Interviewer: Let's begin with the surface the binder covers. The target is a WGR domain-containing protein from Fructobacillus, possibly one domain of it, and the binder is a minibinder of 65 residues.
Target sequence: MANEADIRAIVQTIEPLFKKLHNTLYEIILVDIEKKQTINVFFEWGRIGHATISRQVKAVSYRSEQEKASFLKALKAKTPLPISWQ
Starting binder sequence: MNYEAILEDVIERLEKRRSRRSPEEDARPLVMRTLSVWSSPDDPYTDEDVAIMTSLFIRYLKEQQ
What does the binder sit on?

Designer: Mostly a face built from the target's strands, with a loop along one edge. The strands offer a greasy patch, Ile29, Val31, Ile33 and Phe42, with two acidic residues nearby, Glu27 and Glu44. The loop runs from Ile48 to Thr52, and the chain's end, Gln86, lies close to the patch. The binder's second helix covers much of this. In the starting model its Arg33 lies on the patch and pairs with Glu44, Val37 touches Ile33, and Pro29 rests on Thr52 and Ser54. At the loop, Glu25 and Arg21 make hydrogen bonds.

Interviewer: And how is each change judged?

Designer: By computation alone: a model predicts the structure of each complex, and its interface scores are compared to give the effect. Nothing here is measured, so whether any of these designs really binds is unknown. Each candidate is compared with the parent, the best design so far.

Interviewer: Take R13W, in the binder's first helix. What is the predicted outcome for complex formation?

Designer: Complex formation is predicted to be essentially unaffected, so the parent stays. Arg13 makes only marginal contact with the target's Val31 and Gln86. Trp13 rests on Gln86 instead. A large aromatic ring replaces a charged chain, but at the rim of the interface that seems to matter little.

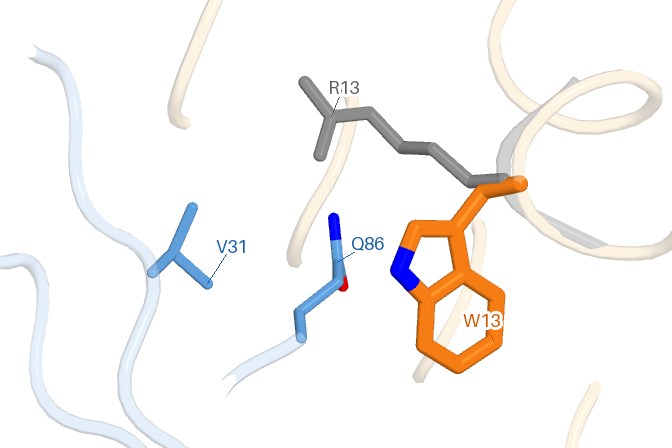
Close-up of R13W, with the old side chain in gray, the new one in orange, and the target's Val31 and Gln86 in blue. In every panel, a dashed line is a polar contact in that particular model; only those that persist from model to model count as bonds in the text.

Interviewer: D26N, in the second helix, removes a negative charge. Could it weaken the interaction?

Designer: Unlikely; the predicted interaction stays similar, and the parent is kept. Asp26 hydrogen-bonds to the target's Thr52, and so does Asn26, which suggests that the bond doesn't depend on the charge. In this model the binder's Arg17 also picks up a salt bridge with Glu27, packing on Ile29 and a hydrogen bond to Ser84, yet the overall prediction doesn't improve.

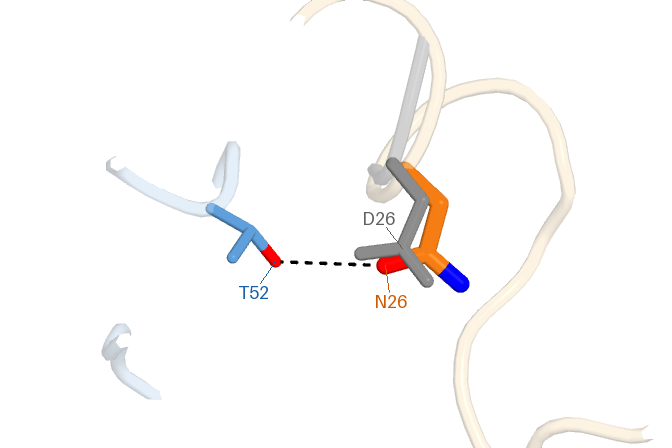
Close-up of D26N beside the target's Thr52.

Interviewer: P29T, one helical turn or so further along. Is binding gained or reduced?

Designer: Reduced, according to the prediction, so the parent remains. Pro29 lies against Thr52 and Ser54 of the target. Thr29 keeps both contacts and adds one with Glu44, so the contact list doesn't explain the loss. One possibility is that a polar side chain suits this spot less well than proline's nonpolar ring.

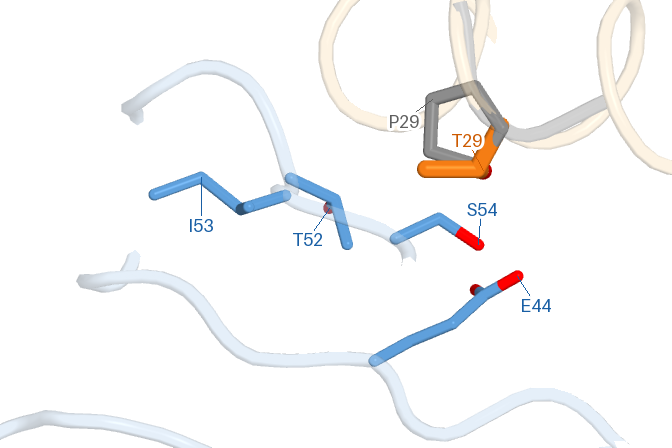
Close-up of P29T, with the target's Glu44, Thr52, Ile53 and Ser54.

Interviewer: R33Y, in the middle of that helix. Any binding penalty?

Designer: Yes, a large predicted penalty, and the parent stands. Arg33 spans the target's Ile29, Val31, Phe42 and Gln86 and forms a salt bridge with Glu44. With Tyr33 the model can't settle on a reliable arrangement of the complex, so there are no new contacts to interpret. Tyrosine could still offer an aromatic surface, but it has no positive charge to pair with Glu44, and that is a likely part of the problem.

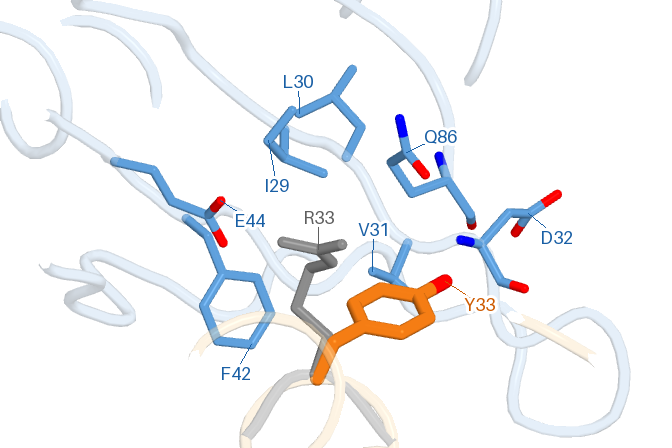
Close-up of R33Y laid onto the parent's pose, with the target's Ile29, Val31, Phe42, Glu44 and Gln86 among the residues drawn.

Interviewer: V37E, near the end of the same helix. What is the predicted effect on complex formation?

Designer: Complex formation is predicted to be disfavoured, so the change is dropped. Val37 packs on the target's Ile33, and its backbone hydrogen-bonds to Lys36. Glu37 touches Val31 and Ile33, but the backbone bond disappears, as does one from the binder's Arg21 to the backbone of Arg47. A charged side chain against two greasy residues is probably a poor match.

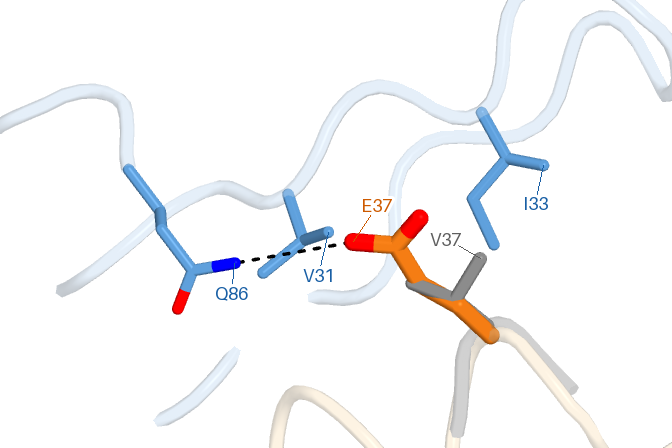
Close-up of V37E, with the target's Val31, Ile33 and Gln86.

Interviewer: R21H, in the loop before the second helix. Could that weaken the interaction?

Designer: Probably not; it is predicted to stay about the same, and the parent is unchanged. Arg21 hydrogen-bonds to the target's Thr52 and to the backbone of Leu25, Gly46 and Arg47. His21 keeps only the bond to Gly46 and packs on Gly46 and Ile48. Elsewhere, the binder's Arg13 gains a hydrogen bond to Gln86, while Glu25 loses one to the backbone of His50. The shorter side chain reaches fewer partners, but the prediction hardly registers it.

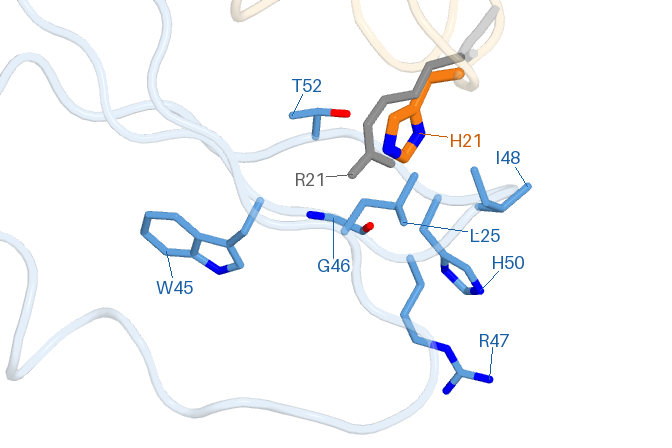
Close-up of R21H, with the target's Leu25, Gly46, Arg47, Ile48 and Thr52 among the residues drawn.

Interviewer: E25L, at the start of the second helix, swaps a charged residue for a greasy one. Is binding gained or reduced?

Designer: Gained, the model predicts, and this candidate becomes the new parent. Glu25 hydrogen-bonds to the backbone of the target's Gly49 and His50 and packs on both. Leu25 gives up those side-chain bonds but packs on Gly49, His50 and Ala51. The backbone pairing with Thr52 survives. The binder's Arg21 also shifts, trading its bonds to the backbone of Gly46 and Arg47 for one to His50. A nonpolar side chain seems to suit this stretch of loop better than a charged one.

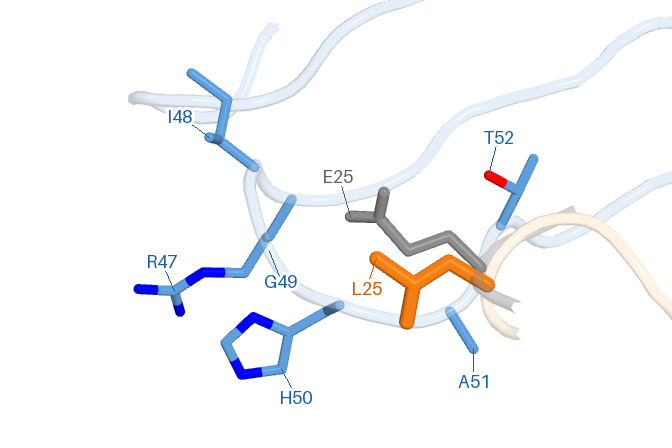
Close-up of E25L, with the target's Gly49, His50, Ala51 and Thr52 among the residues drawn.

Interviewer: On that new parent, S55D, in the third helix. Any binding penalty?

Designer: None predicted, and no bonus either, so the parent carries on. Neither Ser55 nor Asp55 has a lasting contact with the target. The binder's Pro29 now also touches Glu44, with no visible benefit. Adding a charge this far from the interface appears to matter little.

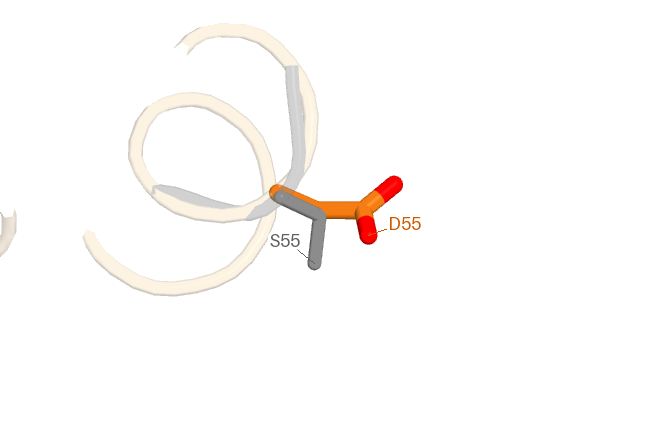
Close-up of S55D, with no target residue near enough to be drawn.

Interviewer: Back to position 29 with P29Q. What happens to complex formation?

Designer: It is predicted to be strongly disfavoured, and the parent is retained. Gln29 packs on the target's Glu44 and Thr52 and even adds a hydrogen bond to Thr52, but it loses Ser54. The binder's Arg33 also loses a hydrogen bond to Gln86. The new bond evidently doesn't compensate. As with threonine, a polar chain in place of the proline ring may be what hurts, though the contacts don't prove it.

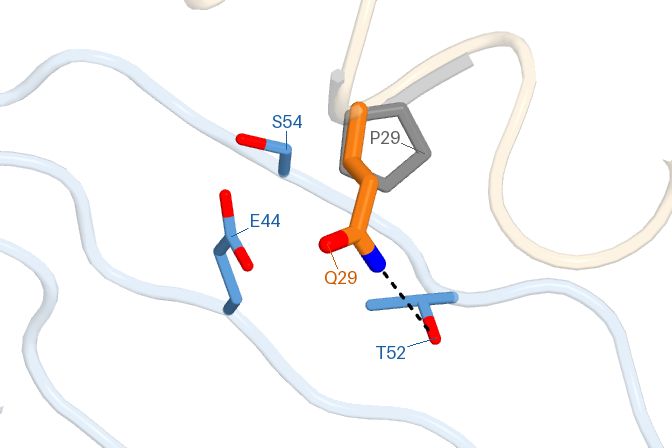
Close-up of P29Q, with the target's Glu44, Thr52 and Ser54.

Interviewer: R21Q, in the loop again, now beside the binder's Leu25. Could it weaken the interaction?

Designer: Unlikely; it is predicted to strengthen it, and this candidate becomes the parent. Arg21 hydrogen-bonds to Thr52 and to the backbone of His50. Gln21 keeps both, adds the backbone of Gly49, and packs on the target's Leu25. Glutamine is uncharged but still polar enough for these bonds, which may be why it fits. Some of the gain could also come from elsewhere: the binder's Arg17 now pairs with Glu27 and packs on Ile29, and Arg13 packs on Gln86.

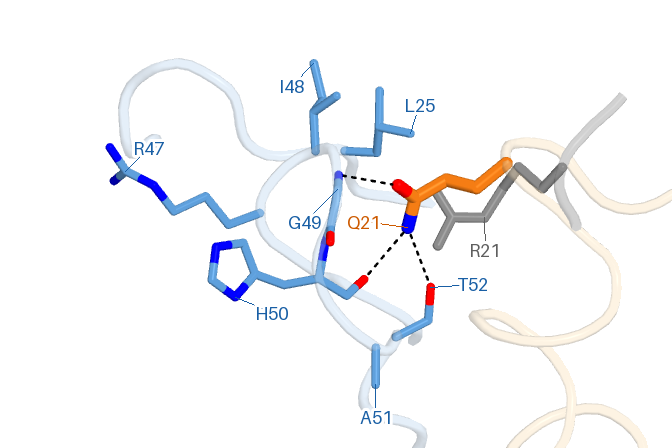
Close-up of R21Q, with the target's Leu25, Gly49, His50 and Thr52 among the residues drawn.

Interviewer: S40T, in the loop after the second helix. Is binding gained or reduced?

Designer: Neither; the prediction is about level, and the parent holds. Ser40 only grazes the target's Lys36, and Thr40 has no lasting contact at all. There is little here to lose.

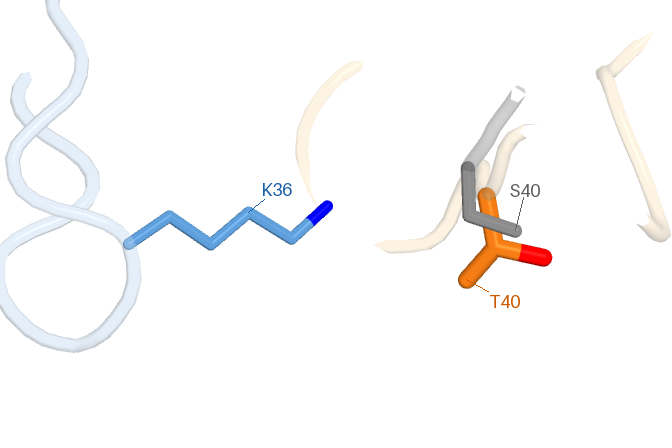
Close-up of S40T beside the target's Lys36.

Interviewer: L25A trims the binder's leucine at position 25. Any binding penalty?

Designer: Yes, a plain one by prediction, so Leu25 stays in the parent. Ala25 keeps the backbone pairing with Thr52 but loses the packing on Gly49, His50 and Ala51. The binder's Arg13 also comes away from Gln86. Alanine is nonpolar too, so the likely shortfall is size.

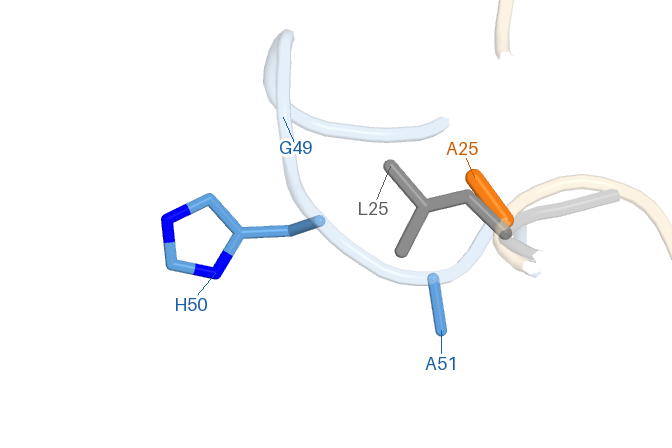
Close-up of L25A, with the target's Gly49, His50 and Ala51.

Interviewer: R17Y, in the loop after the first helix. What is predicted for complex formation?

Designer: Complex formation is predicted to be about as favourable as before, and the parent is kept. Arg17 has a salt bridge with the target's Glu27, a hydrogen bond to Ser84, and packing on Ile29 and Gln86. Tyr17 keeps only Gln86, packing on it and hydrogen-bonding to its backbone. The binder's Arg13 loses its own packing there. Losing a salt bridge might be expected to cost something, and the contacts don't show why it doesn't.

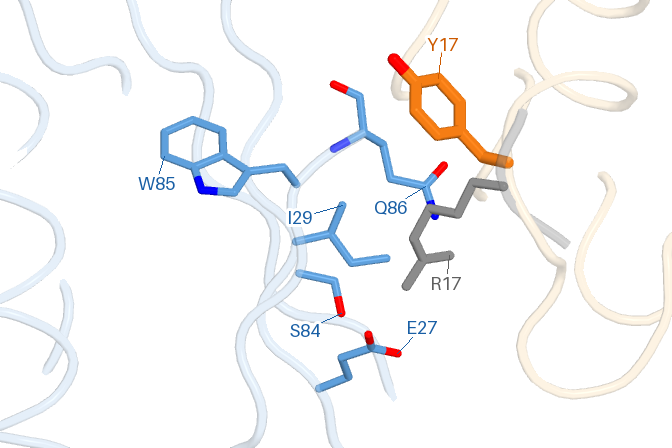
Close-up of R17Y, with the target's Glu27, Ile29, Ser84, Trp85 and Gln86.

Interviewer: P41E, in the loop beyond the second helix. Could it weaken the interaction?

Designer: Unlikely; the predicted interaction is similar, and the parent is unchanged. Neither Pro41 nor Glu41 has a steady contact with the target, so the new charge has no close partner, good or bad.

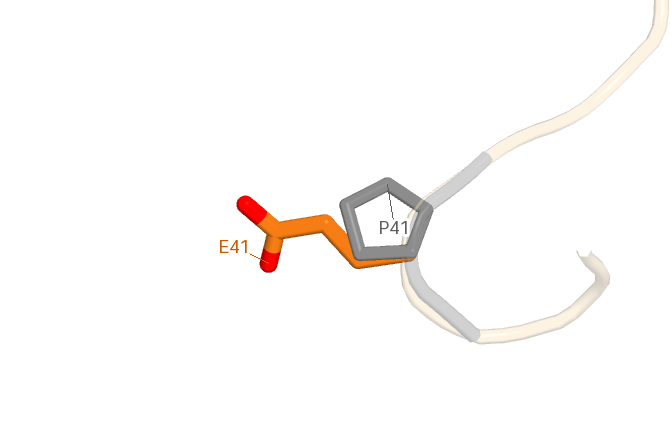
Close-up of P41E, with no target residue near enough to be drawn.

Interviewer: R33A returns to the middle of the second helix. Is binding gained or reduced?

Designer: Sharply reduced, in the model's view, so the parent keeps its arginine. Ala33 touches only Phe42; the salt bridge with Glu44 and the packing on Ile29, Val31 and Gln86 are gone. The binder's Leu30 moves onto Gln86, but Arg13 loses its packing there and Arg17 its bond to Ser84. Alanine has neither the length nor the charge of arginine, which probably accounts for much of the loss.

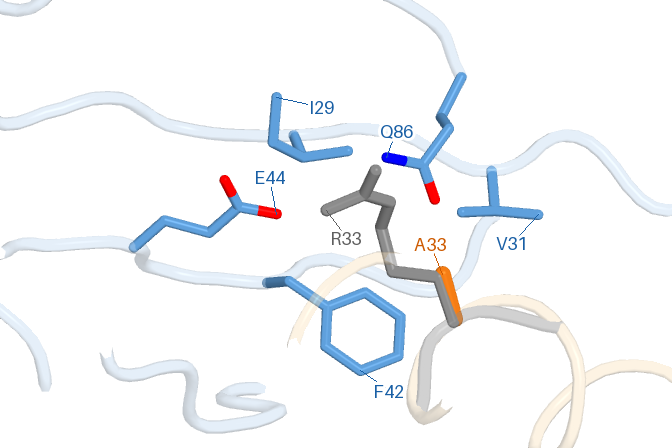
Close-up of R33A, with the target's Ile29, Val31, Phe42, Glu44 and Gln86.

Interviewer: L25T, at the loop-facing position once more. Any binding penalty?

Designer: Yes, a predicted penalty, and leucine remains. Thr25 packs on the target's Ala51 but no longer on Gly49 or His50, while the backbone pairing with Thr52 persists. Threonine is smaller and more polar than leucine, so it probably covers the loop less well.

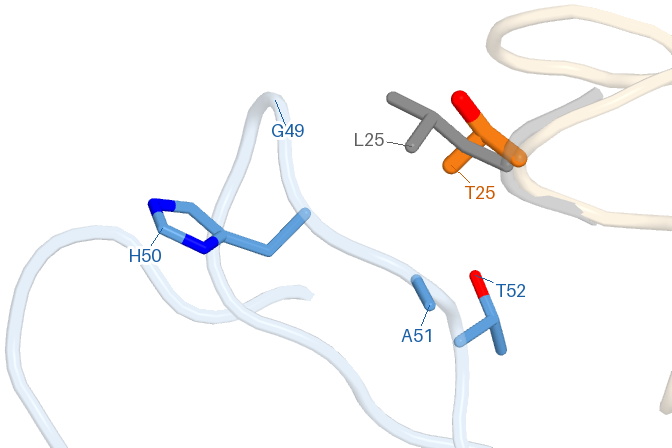
Close-up of L25T, with the target's Gly49, His50, Ala51 and Thr52.

Interviewer: D26E keeps the charge but lengthens the side chain. What is its predicted effect on complex formation?

Designer: Complex formation is predicted to be unaffected, and the parent stays. Glu26 still hydrogen-bonds to the target's Thr52 and packs on it too. It also brings a negative charge close to Glu44, which is unfavourable in principle. The two effects may offset each other.

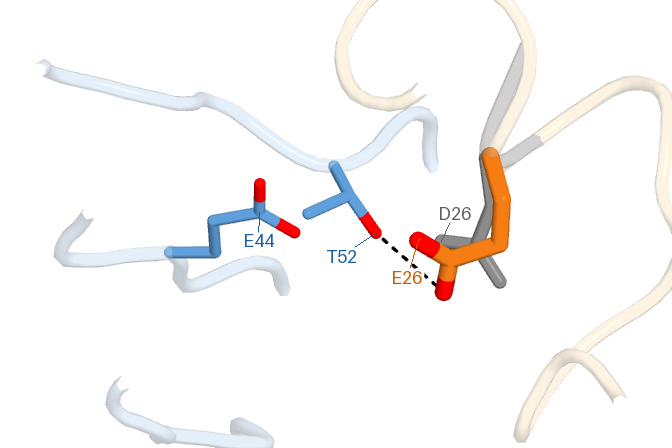
Close-up of D26E, with the target's Glu44 and Thr52.

Interviewer: R17N, a shorter, uncharged side chain. Could it weaken the interaction?

Designer: Unlikely; it is predicted to stay much the same, with no change of parent. Asn17 packs on Gln86 but loses Glu27, Ile29 and Ser84, and the binder's Arg13 again leaves Gln86. The contacts thin out without a matching predicted cost.

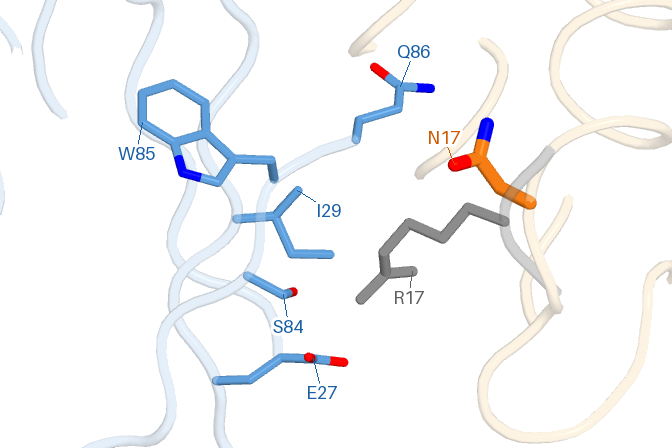
Close-up of R17N, with the target's Glu27, Ile29, Ser84, Trp85 and Gln86.

Interviewer: And R17H. Is binding gained or reduced?

Designer: Neither, by prediction, so the parent keeps Arg17. His17 packs on Gln86 alone, and Arg13 loses its contact there. The salt bridge with Glu27 is gone here as well, and once more the prediction barely moves.

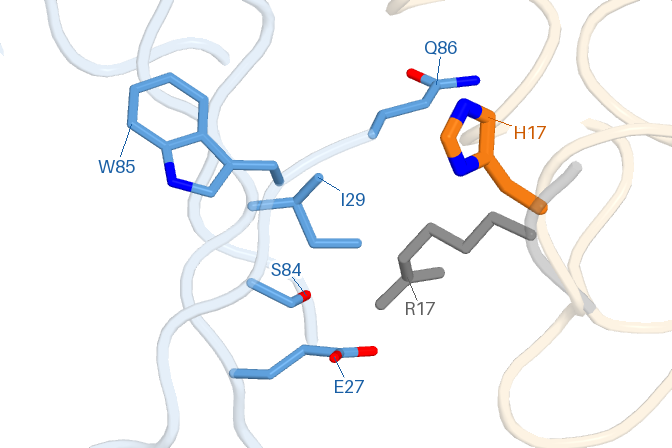
Close-up of R17H, with the target's Glu27, Ile29, Ser84, Trp85 and Gln86.

Interviewer: Which design is the best overall?

Designer: The one carrying E25L + R21Q, predicted to be far better than the starting design.
Final binder sequence: MNYEAILEDVIERLEKRRSRQSPELDARPLVMRTLSVWSSPDDPYTDEDVAIMTSLFIRYLKEQQ

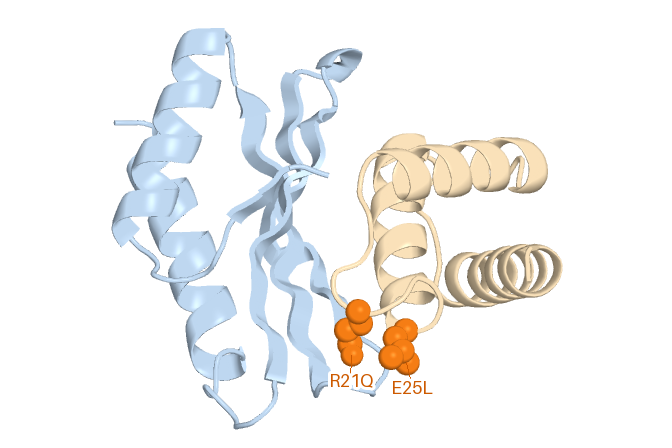
The whole final complex, with the target in pale blue, the binder in pale orange, and the side chains that differ from the start as orange spheres.

Interviewer: So what does this target want from a binder?

Designer: The predictions favor a long, positively charged side chain at position 33, able to lie across Ile29, Val31 and Phe42 and pair with Glu44. Both tyrosine and alanine there are predicted to be very costly. At position 25 they favor a sizeable greasy side chain against Gly49, His50 and Ala51; glutamate, alanine and threonine all do worse. At 29 they favor proline over threonine or glutamine, though the contacts don't settle why. At 37, valine suits Ile33 better than glutamate does.

Position 21 calls for more caution. Glutamine, polar and uncharged, is favored beside the binder's Leu25, but histidine was tried only beside Glu25, so the two can't be compared directly.

Interviewer: And where is there freedom?

Designer: At position 26, aspartate, asparagine and glutamate all keep the bond to Thr52 and come out level. Position 17 accepts tyrosine, asparagine or histidine, so its salt bridge with Glu27 seems dispensable in this setting. The single changes at 13, 40, 41 and 55 also make little difference.

What the predictions advise against is putting charge on the greasy patch, shrinking the side chain that covers the loop, or giving up the arginine that faces Glu44. They also warn against counting contacts: P29Q gains a hydrogen bond and is still predicted to be much worse.